# Fitting an antibody to a charged nuclease surface

How can an antibody hold a surface of arginines, lysine and amides, broken by a few nonpolar side chains? Burying polar groups costs them their water, and the interface must repay that cost. The target here is an HNH/Endo VII superfamily nuclease toxin domain-containing protein from Pseudomonadota.

Target: MAGCPGTKNKKTTYEGKSRRDALRQAKRDAGIPNNQQPFEISRVDLGDGYGGNIRNAKGVPVQTRQYHYRDKQGSVVVIQEHSLGHSKATPLHGAEPHFNVRPVDKVNGKILDTGSVPDTHGHYNFPLGM

Starting antibody Fv: VH: QVQLKESGPGLVAPSQSLSITCTVSGFSLTYYNVNWVRQPPGKGLEWLGMIKLSGSTNYNSALKSRLSISKDNSKSQVFLKMNSLHTDDTARYYCARQDEAEIVYWGQGTTLTVSS VL: DIQMTQSPASLSASVGETVTITCRASGNVNNFLAWYQQKQGKSPQLLVYYTSILEDGVPSRFSGSGSGTQYSLKINSLQPEDFGSYYCQHTSSGVFTFGGGTKLEIK

The two are predicted to dock like this:
């Protein structure tokens, strides 16, 4: 079914020059106007997949900050930021700061962490502190 | 390069009207909101209002009866008008581009003195 | 409009000290809060938005925190270039009220 309209291949990674660049590109790709303020910002502890939380070097749970937007069709799209509470583990080995673009289930409002928004990258990376 | 530059009369008498022009470059007024902020000498920042990309406006409720913000997209200009000036309106007036909700790019400001 | 009460109004500190500036909103601003720095004779510059997100190019010694109606800006290991005035601003509800400001002077 290659090339089917409405079927979207997930792009791998966008390398942003800055946090603002990465966010603006994620919004453009998701059909969110760049001047749109999120209508909600929420924070949740990043899960480890085993019922616990990912923690920074100080033992504090790493939070995922979630920005709730509406696309041009009025559908909710959530951009998740994985840099809040991020430890300095990145100097050795660690995940780069990035955004993920997630669809939201229209019925129950849950963020679909395994879903993808059409025409978006899997990760929108940016330099820490830039 | 994003730039904003304010131009105004400098000195105005009380009870008269103020008109300041903000000329922008490096971006289109059809994609970004522009805010007006003032700062009396030695005092803090006061938000006056904004004009949205659509042309609609929001104002500081304490001042809205005297304020009017408009724009000309084709000339890349935003206009601030304030009526019934008081000496308390003496301040530096800034225009600034808004990204989402945060004001990121500021003009250098222009000084207005209200004095007889 | 939501009012922002910022404290202290002025503050003197030495290089290397840690300082905290606070901002209280008259209503819940739901983390839609920014911090600006204004150096003498210059236009304001954005430091922090959405409570704790540093603007690009802002040193990591700056940090923001808070929720609801209570917010703080912390400057660790104060540097000579950090003196000037600091303003909080809420960005909730389409009206952008500033706090009264904090003048930070180096001893």
């Amino acid at each position: 079914m290659a090339g089917c309209p409405g079927t979207k291949n997930k792009k791998t990674t966008y390398e942003g020059k800055s946090r603002r660049d990465a966010l603006r590109q994620a919004k453009r790709d998701a059909g969110i106007p760049n001047n749109q303020q999120p209508f909600e910002i929420s924070r949740v502890d990043l899960g480890d997949g085993y019922g616990g939380n990912i923690r920074n070097a100080k033992g504090v749970p790493v939070q995922t900050r979630q920005y709730h937007y509406r696309d041009k069709q009025g559908s909710v799209v959530v951009i998740q930021e994985h840099s809040l509470g991020h430890s300095k583990a990145t100097p050795l080995h660690g995940a780069e700061p990035h955004f993920n673009v997630r669809p939201v289930d229209k019925v129950n409002g849950k963020i679909l962490d395994t879903g993808s928004v059409p025409d978006t990258h899997g990760h929108y990376n940016f330099p820490l502190g830039m | 390069q994003v730039q904003l530059k304010e131009s105004g009369p400098g000195l105005v008498a009380p009870s008269q009207s103020l008109s300041i022009t903000c000329t922008v470059s490096g971006f289109s007024l059809t994609y970004y909101n522009v805010n007006w902020v003032r700062q009396p000498p030695g005092k803090g920042l006061e938000w006056l209002g904004m004009i949205k990309l659509s042309g609609s406006t929001n104002y500081n409720s304490a001042l809205k009866s005297r304020l009017s913000i408009s724009k000309d997209n084709s000339k890349s200009q935003v206009f601030l008008k304030m009526n019934s000036l008081h000496t308390d309106d003496t301040a530096r007036y800034y225009c600034a581009r808004q990204d989402e909700a945060e004001i990121v790019y500021w003009g250098q400001g222009t000084t207005l003195t209200v004095s007889s | 409009d939501i009012q922002m009460t910022q404290s202290p109004a002025s503050l003197s500190a030495s290089v290397g000290e840690t300082v905290t500036i606070t901002c209280r909103a008259s209503g819940n601003v739901n983390n839609f809060l920014a911090w600006y720095q204004q150096k003498q004779g210059k236009s304001p510059q954005l430091l922090v938005y959405y409570t704790s997100i540093l603007e690009d190019g802002v040193p990591s010694r700056f940090s923001g925190s808070g929720s609801g109606t209570q917010y703080s800006l912390k400057i660790n290991s104060l540097q000579p270039e950090d003196f000037g005035s600091y303003y909080c601003q809420h960005t909730s509800s389409g009206v952008f009220t500033f706090g009264g400001g904090t003048k930070l002077e180096i001893k």

All structures and outcomes are computed, with none measured by experiment. Antibody residues carry HC (heavy chain) or LC (light chain), unprefixed residues belong to the target, and numbering is sequential along each chain.

## HC E102W + LC E55N

The starting design has no reliable pose, so HC Glu102 (CDR-H3) and LC Glu55 (CDR-L2) have no assignable contacts. True or false: replacing them with tryptophan and asparagine changes binding very little.

Prediction: False; binding deteriorates. The pose remains uncertain, though losing two acids may suit a basic surface poorly.

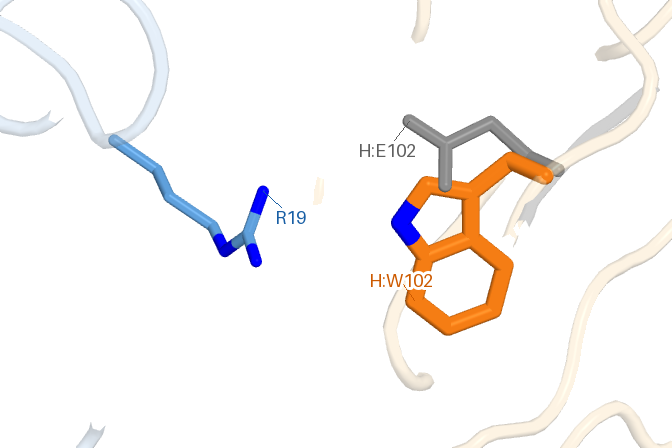
HC E102W near Arg19, with the old binder overlaid on the new pose; close-ups show old side chains gray, new ones orange and target residues blue. Only one of the repeated predictions is pictured each time, with dashes for its possible hydrogen bonds; the discussion ignores those that don't recur across predictions.

## HC D99R + LC N31R

HC Asp99 (CDR-H3) and LC Asn31 (CDR-L1) also lack defined partners. Would arginine at both strengthen the grip?

Prediction: No, it weakens the grip. Charge repulsion is plausible, but no dependable pose emerges to support it.

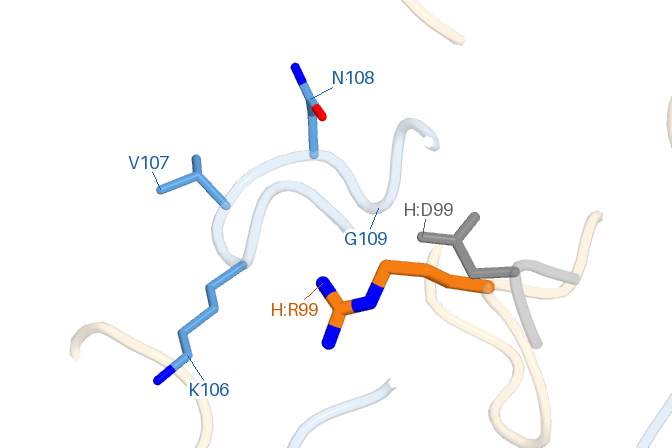
HC D99R with Lys106, Val107, Asn108 and Gly109, the old binder overlaid on the new pose.

## HC D99E

This candidate lengthens HC Asp99, still without known contacts, while keeping its charge. Does that damage binding?

Prediction: It does; binding suffers. With the pose unresolved, no contact explains why.

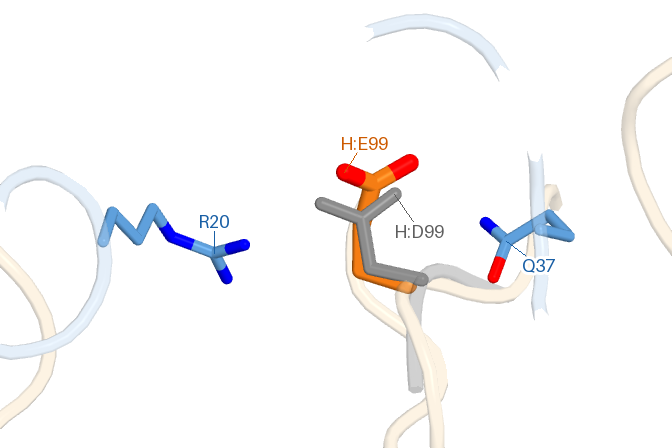
HC D99E with Arg20 and Gln37, the old binder overlaid on the new pose.

## LC S52D

LC Ser52, in CDR-L2, has no established partner. Is binding impaired by an aspartate here?

Prediction: Not at all; it is greatly enhanced. A credible pose appears, with LC Asp52 forming salt bridges to Arg43 and Arg65 on the target's strands. One carboxylate engaging two arginines probably anchors the antibody. This becomes the best design so far.

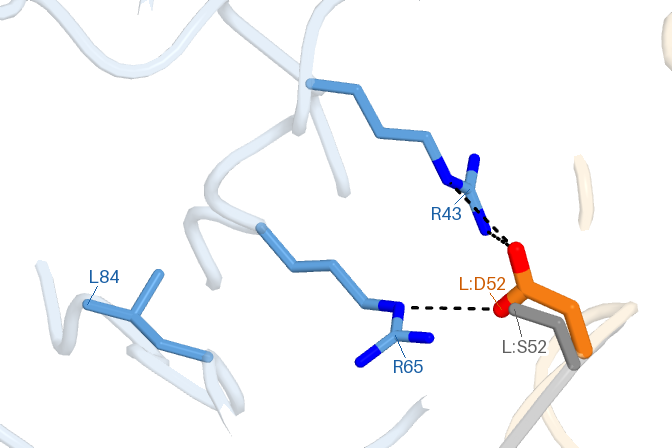
LC S52D with Arg43, Arg65 and Leu84.

## HC E100H + HC A101H

In CDR-H3, HC Glu100 pairs with Lys27, hydrogen-bonds to Tyr69 and rests against Gln36, Gln37 and Tyr69. HC Ala101 lies against Gln37. Does the antibody bind better with histidine at both?

Prediction: No, far worse, and the pose becomes unreliable. Histidine cannot replace the negative charge, and two rings may crowd the loop; either mutation could be responsible.

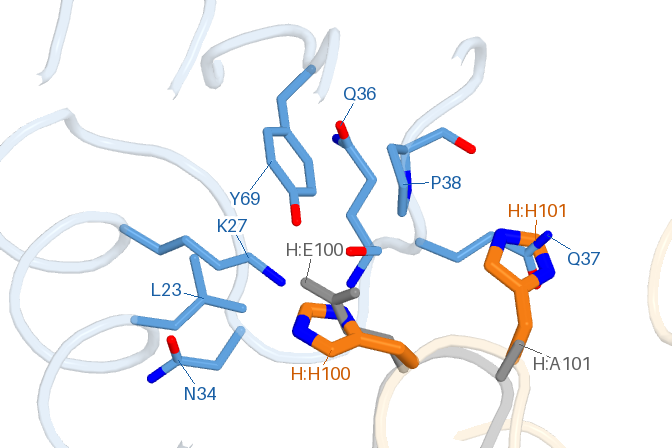
HC E100H + HC A101H overlaid on the earlier pose, near Lys27, Gln36, Gln37 and Tyr69.

## HC E102D + LC I53W

HC Glu102 lies along Arg20 and forms a salt bridge with it, while LC Ile53 (CDR-L2) leans on Arg19. True or false: aspartate and tryptophan, respectively, change binding very little.

Prediction: False; binding deteriorates sharply, leaving no trustworthy pose. The shorter acid may not reach Arg20, or the indole may not fit.

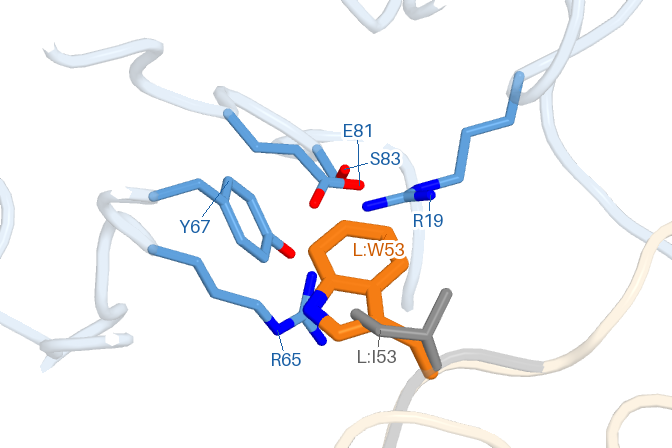
LC I53W overlaid on the earlier pose, near Arg19, Arg65 and Tyr67.

## HC N33D + LC F32I

HC Asn33 (CDR-H1) only grazes Asn35, and LC Phe32 (CDR-L1) sits against Pro38 and Ile41. Would aspartate and isoleucine, respectively, strengthen the grip?

Prediction: Yes, they strengthen binding. HC Asp33 nestles against Asn35 and hydrogen-bonds to it, while LC Ile32 merely brushes Gln37, Pro38 and Ile41. The HC Tyr31 backbone gains a hydrogen bond to Arg24, and HC Asp99 settles against Arg20. A stronger acceptor or a smaller side chain may improve the seating, but their contributions are not separable. Both mutations join LC S52D in the best design so far.

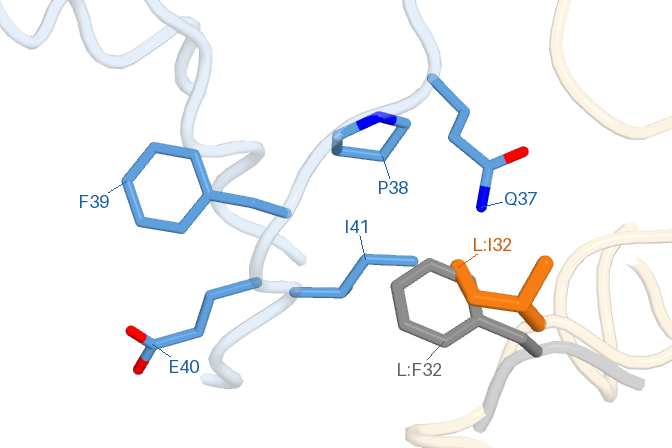
LC F32I with Gln37, Pro38 and Ile41.

## LC Y49K

Framework residue LC Tyr49 hydrogen-bonds to Arg19 and Arg20 on a target helix. Does lysine here damage binding?

Prediction: It does; binding suffers badly. LC Lys49 brings positive charge beside both arginines, HC Arg97 now lies near Arg20, and the HC Glu102 salt bridge disappears. Repulsion probably unsettles the cluster.

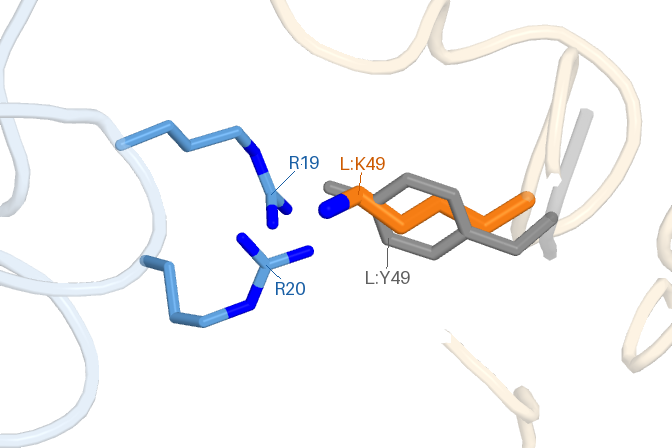
LC Y49K with Arg19 and Arg20.

## LC Y50H

LC Tyr50 (CDR-L2) covers Pro38 and Ile41. Is binding impaired by histidine?

Prediction: Yes, impaired. LC His50 contacts Ile41 and Tyr67 but leaves Pro38, and LC Ile32 closes on Ile41. The smaller ring likely covers this nonpolar patch less well.

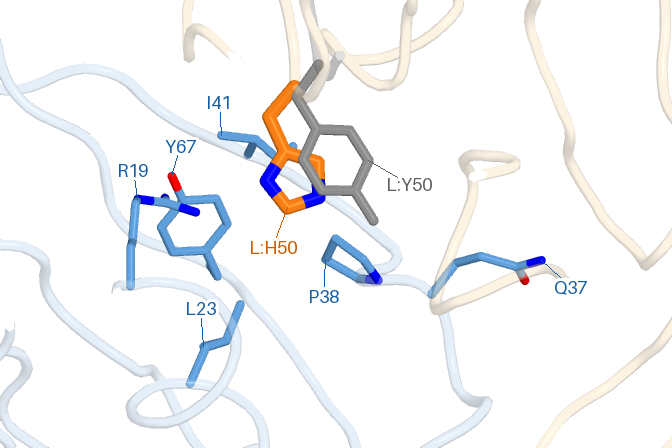
LC Y50H with Pro38, Ile41 and Tyr67.

## HC Y32E + LC T91Q

HC Tyr32 (CDR-H1) rests on Arg24, and LC Thr91 (CDR-L3) makes a backbone hydrogen bond to Gln37. Does the antibody bind better with glutamate and glutamine, respectively?

Prediction: No, about the same. HC Glu32 pairs with Arg24 and hydrogen-bonds to Asn34, and LC Gln91 bonds to Gln37. However, HC Tyr31 loses its bond to Arg24, LC Ile53 leaves Arg19, and HC Arg97 comes near Arg24. Gains and losses seem to cancel, and neither mutation is kept.

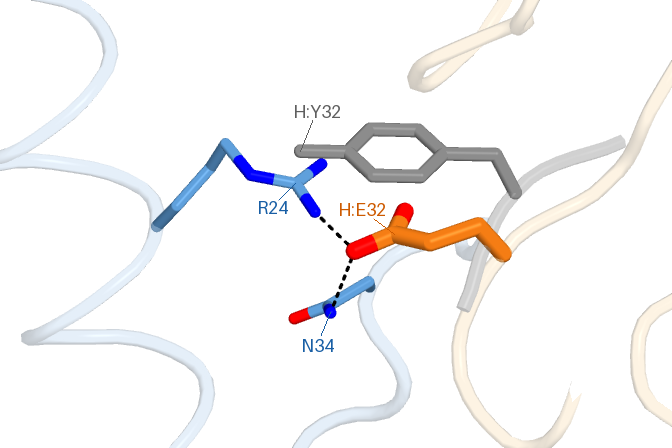
HC Y32E with Arg24 and Asn34.

## HC E102Y + LC T91N

HC Glu102 pairs with Arg20, and the LC Thr91 backbone bonds to Gln37. True or false: tyrosine and asparagine, respectively, change binding very little.

Prediction: False; binding deteriorates. LC Asn91 keeps the backbone bond, but HC Tyr102 hardly reaches Arg20. Although HC Val104 now contacts that arginine, the lost salt bridge is the likely cost.

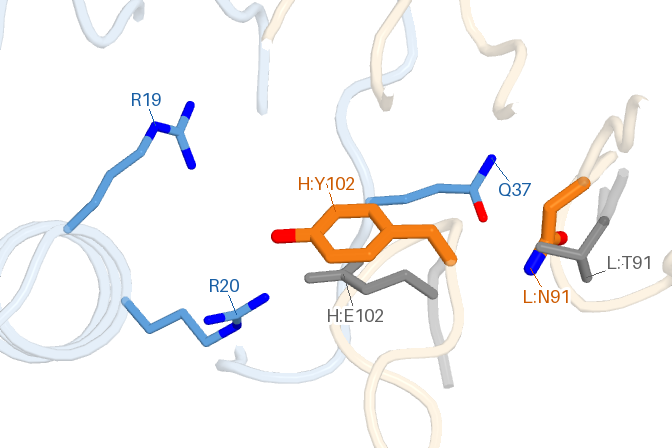
HC E102Y + LC T91N with Arg19, Arg20 and Gln37.

## LC D52E + LC T91N

LC Asp52 bridges Arg43 and Arg65, while LC Thr91 holds Gln37 through its backbone. Would glutamate and asparagine, respectively, strengthen the grip?

Prediction: No, binding stays roughly where it was. LC Glu52 retains both salt bridges and lies along Arg65, and the Gln37 bond survives. Either acid apparently serves. LC T91N looks tolerated, which further implicates HC E102Y in the previous candidate. The best design so far is unchanged.

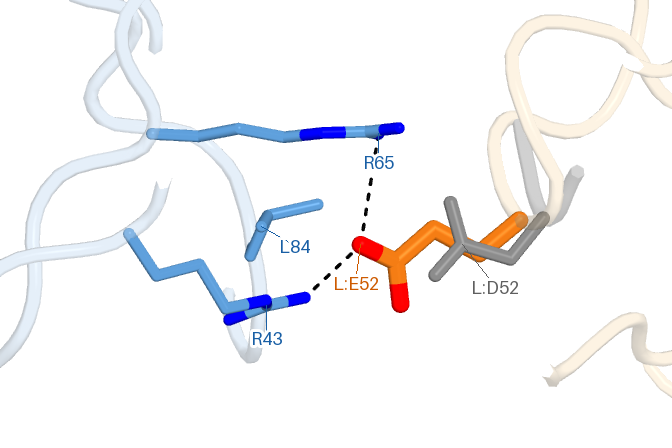
LC D52E with Arg43, Arg65 and Leu84.

## LC D52Y

LC Asp52, paired with Arg43 and Arg65, now becomes tyrosine. Does this damage binding?

Prediction: It does; binding suffers severely. LC Tyr52 lies against Arg43, but both salt bridges vanish and HC Asp33 fits Asn35 less closely. New LC contacts with Ile41 and Tyr67 fail to compensate. Alongside the serine and glutamate results, this suggests that negative charge is what counts here.

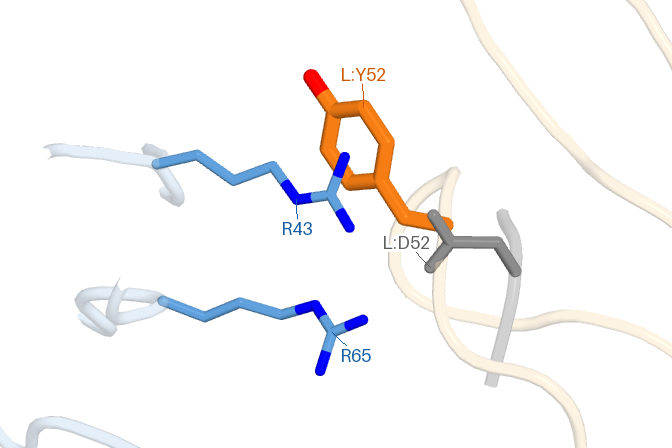
LC D52Y with Arg43 and Arg65.

## HC D33N + LC I53E

HC Asp33 touches and hydrogen-bonds to Asn35, and LC Ile53 rests against Arg19 and Arg65. Is binding impaired by asparagine and glutamate, respectively?

Prediction: Yes, heavily impaired, with no convincing pose. An earlier design held its pose with HC Asn33, so suspicion falls on LC Glu53, though it is not tested alone. Even beside arginines, nonpolar packing may be worth more than another acid.

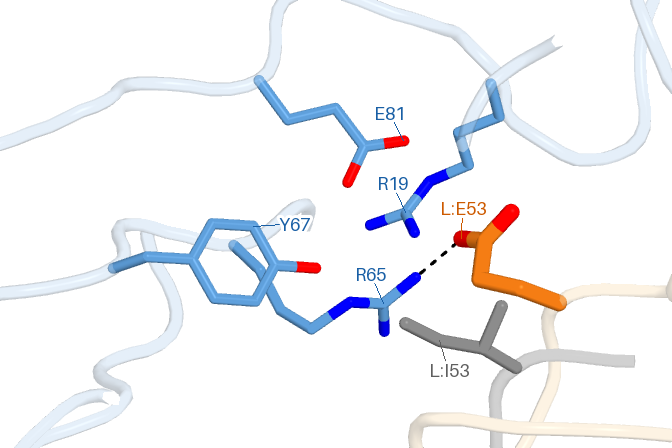
LC I53E with Arg19, Arg65, Tyr67 and Glu81.

## LC I32Q + LC Y50L

LC Ile32 skims Gln37, Pro38 and Ile41, while LC Tyr50 covers the latter two. Does the antibody bind better with glutamine and leucine, respectively?

Prediction: No, worse. LC Gln32 contacts Gln37 and bonds to the Pro38 backbone, and LC Thr91 gains a bond to Gln37. Yet LC Leu50 only grazes Ile41, Arg65 and Tyr67. As with histidine, losing tyrosine's broad face may be the cost.

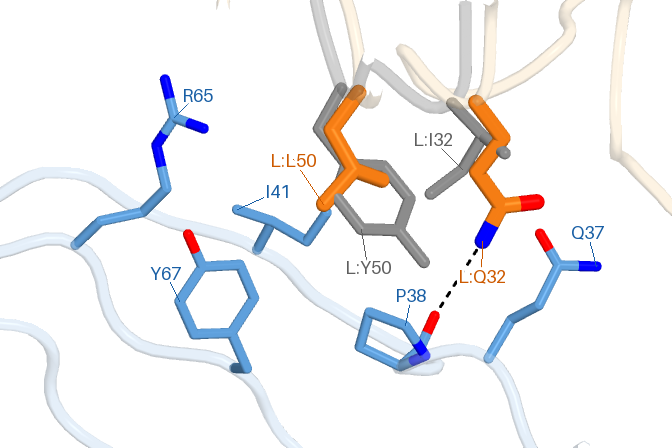
LC I32Q + LC Y50L with Gln37, Pro38, Ile41, Arg65 and Tyr67.

## What this target asks of a binder

The best design overall carries HC N33D + LC F32I + LC S52D and is predicted to bind far better than the start.

Final design: VH: QVQLKESGPGLVAPSQSLSITCTVSGFSLTYYDVNWVRQPPGKGLEWLGMIKLSGSTNYNSALKSRLSISKDNSKSQVFLKMNSLHTDDTARYYCARQDEAEIVYWGQGTTLTVSS VL: DIQMTQSPASLSASVGETVTITCRASGNVNNILAWYQQKQGKSPQLLVYYTDILEDGVPSRFSGSGSGTQYSLKINSLQPEDFGSYYCQHTSSGVFTFGGGTKLEIK

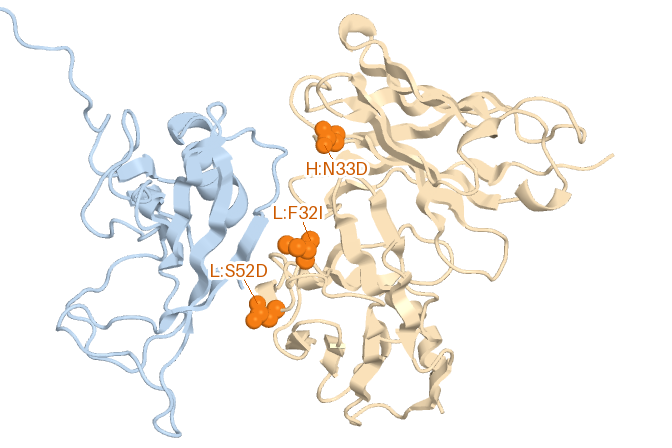
The final complex, with the target pale blue, the binder pale orange and mutated side chains as orange spheres.

The predictions favor precisely placed acids, most clearly aspartate or glutamate at LC 52, facing Arg43 and Arg65. In the model, HC Asp99, HC Glu102 and LC Glu55 surround Arg20, HC Asp99 also reaches Arg24, and HC Glu100 engages Lys27 and Tyr69. HC Asp33 bonds to Asn35, though its benefit is seen only together with LC Ile32.

Between the charges, the predictions favor LC Tyr49 for hydrogen bonds to Arg19 and Arg20, LC Tyr50 over Pro38 and Ile41, and probably LC Ile53 and a small HC Ala101. HC 32 and LC 91 appear more permissive. They disfavor positive charge beside the arginines, rings in place of salt-bridging acids, and smaller side chains at LC 50.